# Fitting a minibinder to a helical site on an OmpH family protein

The target, an OmpH family outer membrane protein from Enterobacterales, poses a problem of mixed chemistry. Its helices interleave leucines, isoleucines and phenylalanines with arginines, lysines and glutamates. A binder has to cover the oily surface without stranding the neighboring charges away from water or a partner.

Target: MKKLFFQIIISIFLLTSKNIFAEKIAIVNINEIFKSMPDREIIVKQLEDEFQSRATELENLERDLRIHIKKLHRDGSSMKKFERKNLESELIAKRNQFTEKANKFEEDTKRRQTEERDKILHRIQETIKSIANKEGYDILIDANAIAYAKNNLDITNYIQKKIK

Starting binder, 77 residues: SPLSALAIFVDLLLDAVMRSINGDDDDDDDVIALTLKILANDDKSSRLFRYFIRKAIAGDFIDDDDDEEDAIELALR

Backbone model:
């Protein structure tokens, strides 16, 4: 009786111990999901419309600079020194204005792109969290954070189908 | 940095032209010649500039491998 009781307890303990160490892990290529999001074309149009006026201003400044730099190159050696120096000074000032406006434009476009990218990443993360809870995943690892995983661990396509 | 590249290009062009006119020609006609080839066609310059503007506005969201190659190839011809 005592031997059978110990064998049953040991067997139960071994069965429960195995279950304690079974973690469910999958791989997700977050960058691939991001690139496949249909929202990308909508966001491109929105950002282009938002920055259209400032983009036109920069186009006009760049074209004006090109025209006057060409004039300086074409006519500069035949100008009086005073006249050439005045044109050069004006071009330096316009170049500085272009650089300042271009830098501010890029700063603003980077901020807006970061904002829109973060919205998409948040949607992806919420979907990942929902799937992890429903399917019982303990850990989901970004494919870019690992050197290798078997393909059957990759659920990227499944997550893509679930994103609203 | 798409517009940073354009700003550097404009800087280099203006500096090269001013050096050429003032007789400081130690660098050369090859850089000026390449730069003026790009400028000789306003359509090419405008397309290159629009490409860089579009990259600056929405580059994180554009799949543009073909557009980038076309713009660079056009500028280098």
């Amino acid at each position: 009786m005592k031997k059978l009781f110990f064998q049953i307890i040991i067997s139960i303990f071994l069965l429960t111990s195995k279950n304690i160490f079974a973690e469910k892990i999958a791989i997700v290529n977050i960058n691939e999901i991001f690139k496949s999001m249909p929202d990308r074309e909508i966001i491109v149009k929105q950002l282009e419309d938002e920055f259209q006026s400032r983009a036109t201003e920069l186009e006009n400044l760049e074209r004006d600079l090109r025209i006057h730099i060409k004039k300086l190159h074409r006519d500069g050696s035949s100008m009086k020194k005073f006249e050439r120096k005045n044109l050069e000074s004006e071009l330096i000032a316009k170049r500085n204005q272009f650089t300042e406006k271009a830098n501010k434009f890029e700063e603003d476009t980077k901020r807006r792109q970061t904002e829109e990218r973060d919205k998409i990443l948040h949607r992806i993360q919420e979907t990942i969290k929902s799937i992890a809870n429903k399917e019982g995943y303990d850990i989901l690892i970004d494919a870019n954070a690992i050197a290798y995983a078997k393909n059957n661990l990759d659920i990227t396509n499944y997550i893509q189908k679930k994103i609203k | 940095s798409p517009l940073s590249a354009l700003a550097i290009f404009v800087d280099l062009l203006l500096d090269a032209v001013m050096r050429s006119i003032n007789g400081d020609d130690d660098d050369d006609d090859d850089v000026i010649a390449l730069t003026l080839k790009i400028l000789a066609n306003d359509d090419k310059s405008s397309r290159l500039f629009r490409y860089f503007i579009r990259k600056a506005i929405a580059g994180d969201f554009i799949d543009d491998d073909d557009d980038e190659e076309d713009a660079i190839e056009l500028a280098l011809r």

All structures and outcomes here are computed, and none has been measured. Each design adds mutations to the reference, the best binder so far.

At the start, binder helix 1 lies along target I69, L72 and R95, and helix 2 meets target H73. Helix 3 and the following loop extend past target F98 and F105 to F34.

## L6P/I21L

L6P/I21L scores above the starting binder and becomes the reference. Binder position 6 has no steady contact before or after. L21 keeps isoleucine's packing against target L72, G76 and R84 and also reaches target S77, while binder D15 gains a salt bridge to target R95. Leucine's shape may fit better, but the two mutations cannot be separated.

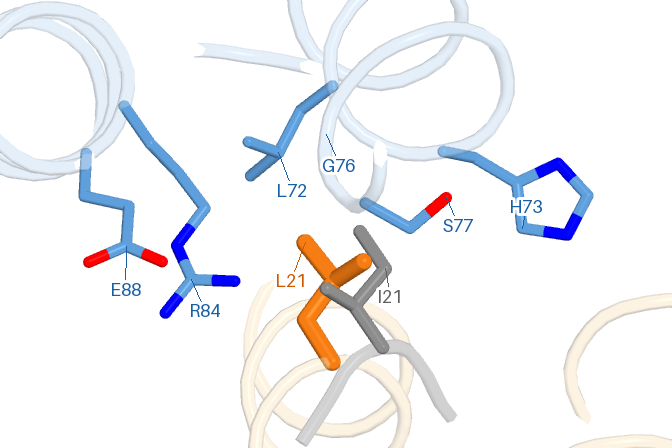
I21L near target L72, G76, S77 and R84, with the old side chain gray, the new one orange and target residues blue. These views use one predicted model apiece and draw its polar contacts as dashes; some don't hold up in repeat predictions, and the text doesn't count them.

## M18I/D60Q

M18I/D60Q scores level with the reference and is not kept. Binder I18 covers target E88 and I92 as methionine does. In the binder's loop, Q60 gives up the salt bridge to target R117 but retains its packing and backbone hydrogen bond with target Q113.

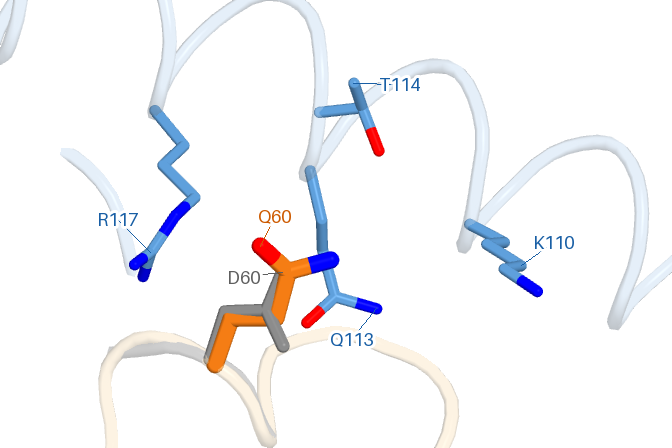
D60Q beside target Q113 and R117.

## N22D/D60Q

The calculation has no preference between N22D/D60Q and the reference, which stays. Binder N22 only grazes target R84, whereas D22 forms a salt bridge with it. Q60 again loses the bridge to target R117, so a gain and a loss may cancel, or both may matter little.

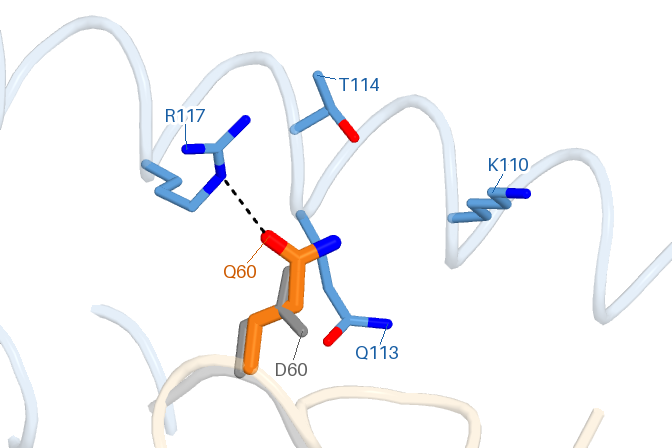
D60Q with target K110, Q113 and R117.

## S45A/D60Q

S45A/D60Q ties with the reference and is set aside. In binder helix 3, alanine rests against target R66 just as serine does, suggesting that the hydroxyl is dispensable. D60Q has now accompanied different mutations without a net cost, so its lost charge pair seems minor.

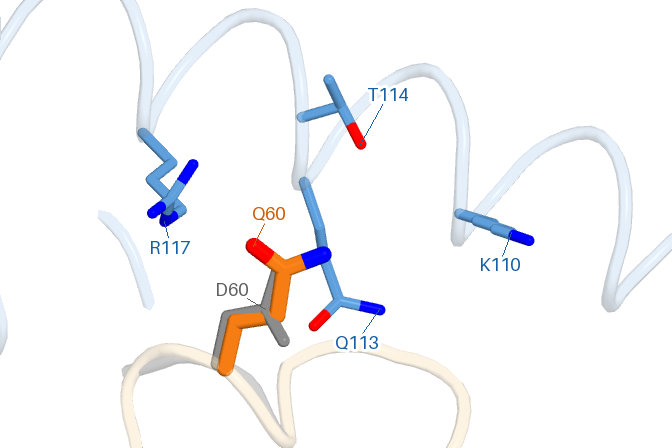
D60Q near target Q113, T114 and R117.

## L21Q/R77S

L21Q/R77S makes no appreciable difference, and the reference stands. Binder Q21 still packs against target L72, G76 and R84, and its amide hydrogen-bonds to the backbone of target L72 and S77. Polar bonds may compensate for the lost hydrophobicity. The binder's last residue, position 77, has no steady contact in either form.

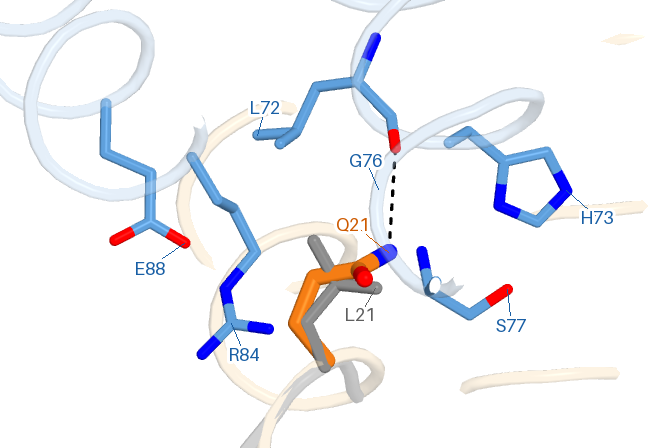
L21Q among target L72, G76, S77 and R84.

## K37R/L74I

With K37R/L74I the result is essentially unchanged, and neither mutation is kept. These conservative swaps in binder helices 2 and 4 involve no lasting target contact, old or new.

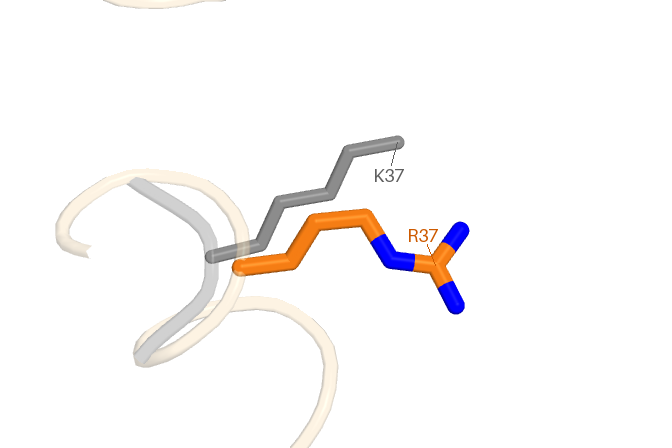
K37R, with no target residue close enough to draw.

## A40D/S45A/D60E

A40D/S45A/D60E draws even with the reference and is dropped. Binder D40, like alanine, only brushes target K70, so a nearby opposite charge does not guarantee a salt bridge. A45 still meets target R66, and E60 preserves aspartate's contacts with target Q113 and R117.

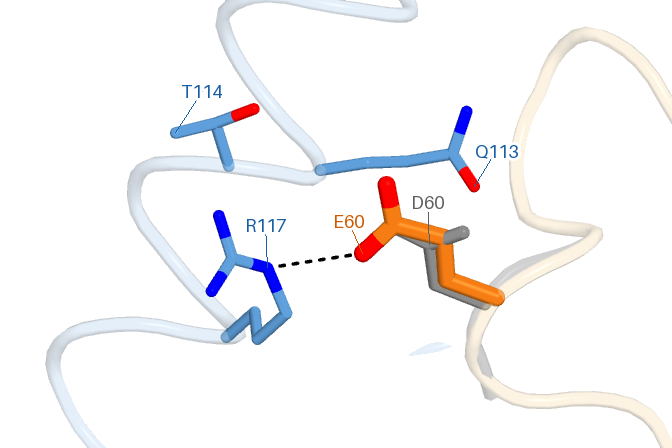
D60E alongside target Q113 and R117.

## N22Y/L39M/S45G

N22Y/L39M/S45G scores below the reference and is discarded. Binder Y22 gains hydrogen bonds to target R84 and E88. However, M39 trades packing on target R66 for a backbone hydrogen bond, and G45 loses contact with that arginine. Poorer coverage of its long side chain may be responsible, as may glycine's tendency to loosen a helix.

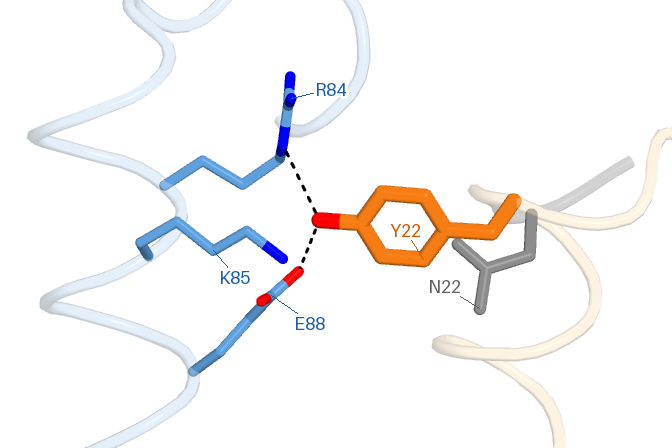
N22Y near target R84 and E88.

## D11L/L14K/F61W

The calculation strongly disfavors D11L/L14K/F61W, so the reference remains. Binder L11 loses aspartate's salt bridge to target R95. K14 abandons leucine's packing on target I69, L91 and I92 and brings a positive charge close to that same arginine, a likely source of repulsion. W61 keeps most of phenylalanine's neighbors but loses target F34 and L47. The pose shifts, and no single mutation can be blamed.

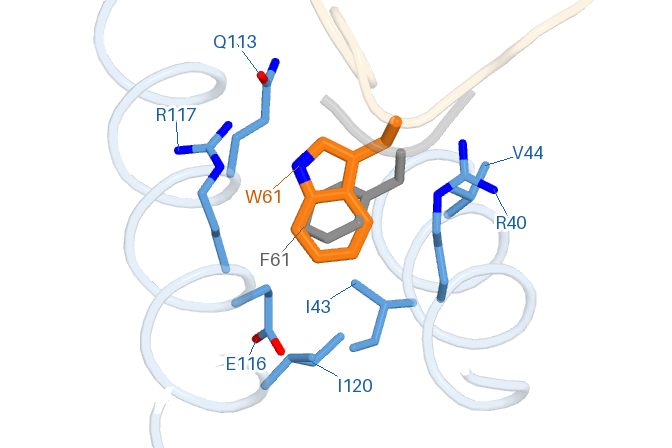
F61W among target R40, I43, V44, Q113 and R117.

## L13V/A56L

L13V/A56L scores about the same as the reference and is not adopted. Binder V13 still touches target I69. L56 retains the backbone hydrogen bonds to target T109 and Q113 and adds packing on target F105 and E106. Meanwhile binder L3 leaves target A102 and F105, so coverage may simply be exchanged.

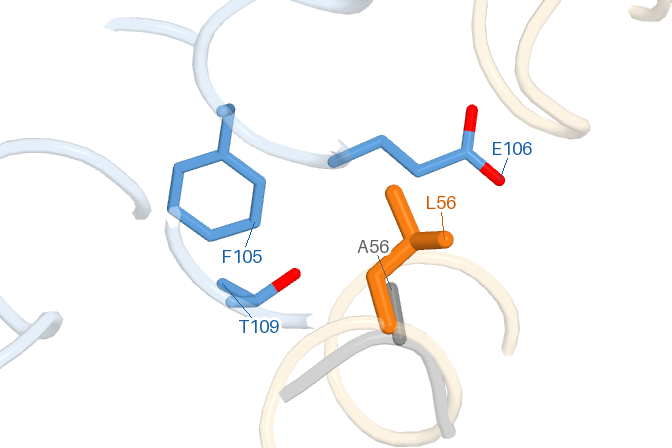
A56L beside target F105, E106 and T109.

## L3K/D11P/F49K

L3K/D11P/F49K falls far below the reference and is discarded. Binder F49 lies against target L58, E59, E62 and F98; lysine loses that packing and sits near the like charge of target R63. K3 gives up leucine's contacts with target A102 and F105. P11 cannot form the salt bridge to target R95 and may distort helix 1. Any of these could contribute.

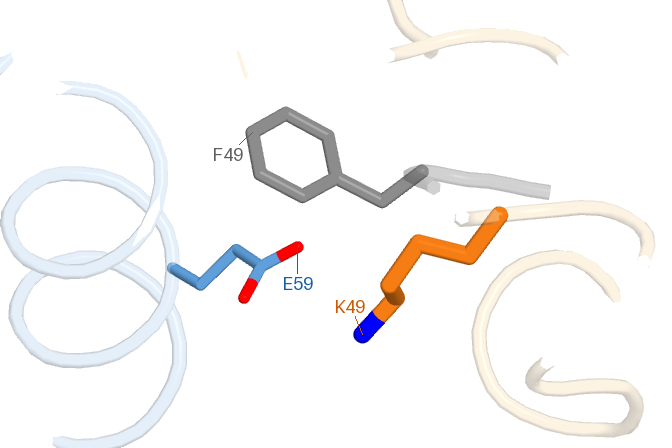
F49K near target E59, with the old binder laid onto the new pose.

## V17S/D42N/F61N

V17S/D42N/F61N is heavily disfavored and goes no further. No reliable pose emerges, so only the old contacts can be read. Binder V17 packs on target L72 and H73, D42 pairs with target R66, and F61 nestles among target F34, I43, L47 and I120. A small polar asparagine plausibly suits that hydrophobic pocket poorly, though its effect is not isolated.

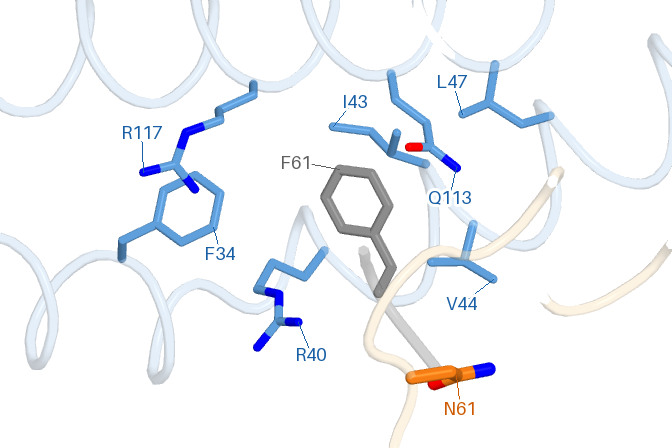
F61N with target F34, I43, L47 and Q113.

## I57W/G59E

I57W/G59E scores far below the reference, which is retained. Binder I57 fits among target L47, E48, F51 and F105. In a shifted pose, W57 instead meets target I43, V44, R117 and I120, on the patch that binder F61 and its loop normally cover. E59 loses glycine's backbone hydrogen bond to target Q113. Tryptophan may be too bulky for the original niche, or the loop may need glycine's flexibility.

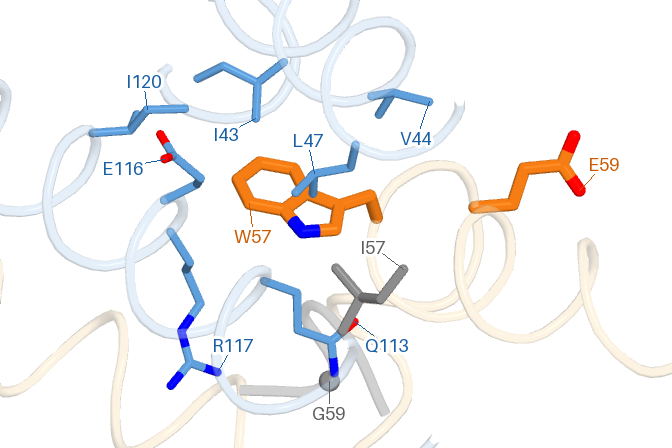
I57W/G59E near target I43, L47, Q113 and R117, with the old binder laid onto the new pose.

## Y51L/R77S

Neither favored nor disfavored, Y51L/R77S leaves the reference in place. Binder position 51 shares helix 3 with several interface residues, but it has no steady target contact as tyrosine or leucine. Position 77 again makes none.

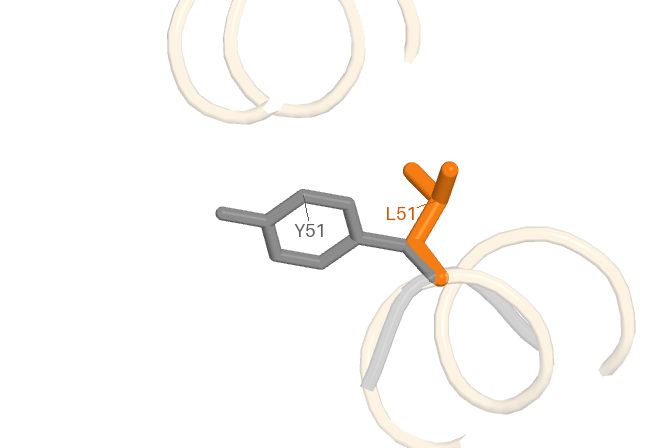
Y51L, with no target residue within drawing range.

## L14P/R54L

L14P/R54L lands far below the reference and is dropped. Binder P14 still touches target L91 and R95 but loses I69 and I92, and a mid-helix proline interrupts backbone hydrogen bonding. L54 replaces a salt bridge to target E48 with packing alone. Both designs that replace L14 fare badly, which suggests a need for leucine's packing, although each carries other mutations.

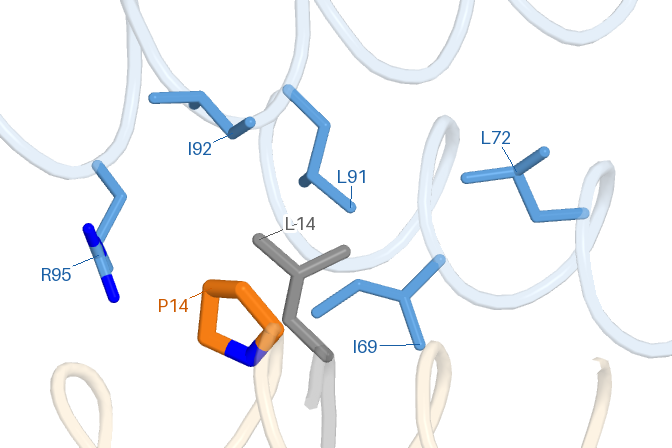
L14P among target I69, L91, I92 and R95.

## V17A/S20K/R77S

The calculation favors V17A/S20K/R77S, which becomes the reference. Binder A17 keeps valine's contacts with target L72 and H73. Whereas S20 has no steady contact, K20 packs on target H73 and hydrogen-bonds to its backbone. Binder D15 loses its bridge to target R95, yet the design still improves. R77S appears in earlier level results, so the helix 1 mutations are the likelier cause.

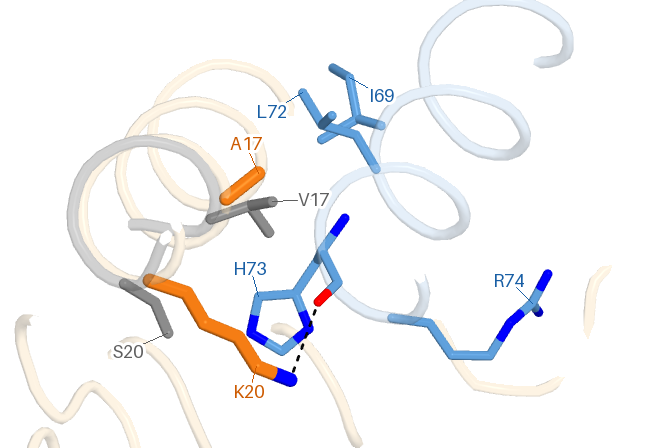
V17A/S20K beside target L72, H73 and R74.

## A40E/I62L

A40E/I62L scores above that reference and replaces it. Binder A40 offers only a backbone hydrogen bond to target K70, whereas E40 packs on target H73 and forms a salt bridge with target R74. Glutamate's extra length may explain why it finds a partner that the earlier aspartate does not. L62 meets target V44 as isoleucine does, but could also contribute. Binder L39 gains packing on target H73 as A17 and K20 lose theirs.

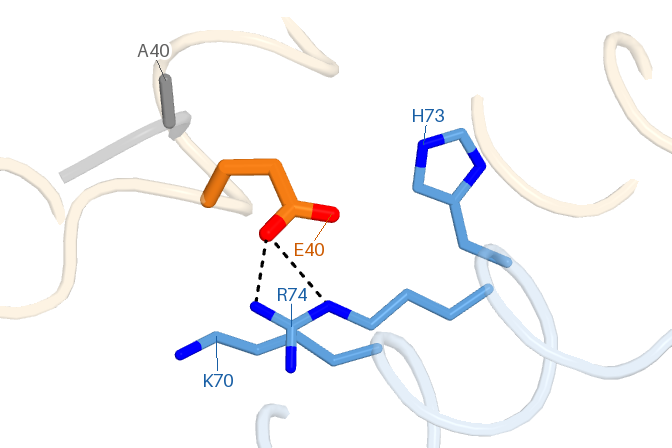
A40E near target K70, H73 and R74.

## The resulting binder

The best design overall carries L6P/V17A/S20K/I21L/A40E/I62L/R77S. It scores far above the starting binder, and its interface is predicted with confidence.

Final binder: SPLSAPAIFVDLLLDAAMRKLNGDDDDDDDVIALTLKILENDDKSSRLFRYFIRKAIAGDFLDDDDDEEDAIELALS

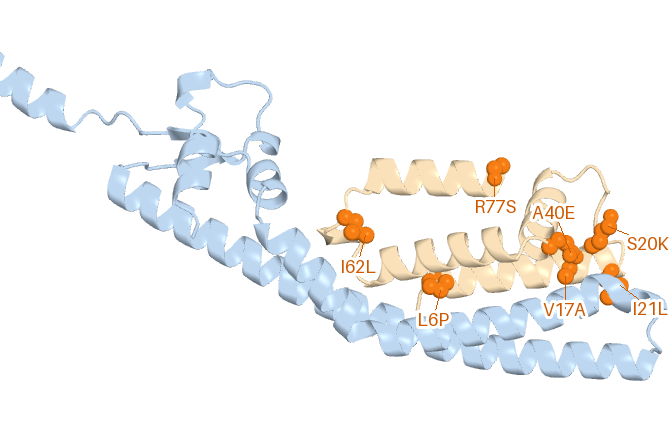
The whole final complex, with the target pale blue, the binder pale orange and side chains that differ from the start as orange spheres.

## What this target wants from a binder

The predictions favor hydrophobic anchors spread along the site. Binder L14 covers target I69, F49 meets target L58 and F98, I57 fits between target L47, F51 and F105, and F61 sits among target F34, I43 and L47. Every design that alters one of these is strongly disfavored, though always alongside other mutations.

Around these anchors, the favored designs pair binder D11 with target R95, D42 with target R66 and R54 with target E48. They also keep backbone hydrogen bonds from binder A56, I57, G59 and D60 to target Q113. The improvements all include changes near target L72 to S77: leucine at binder position 21, alanine and lysine at 17 and 20, and a far-reaching acidic side chain at 40. Binder positions 21 and 60 tolerate glutamine, and 45 accepts serine or alanine.

The calculations argue against lysine near target R95 or R63, mid-helix proline or glycine at the interface, and tryptophan or polar residues in place of the anchors. An added hydrogen bond or salt bridge does not by itself ensure stronger predicted binding.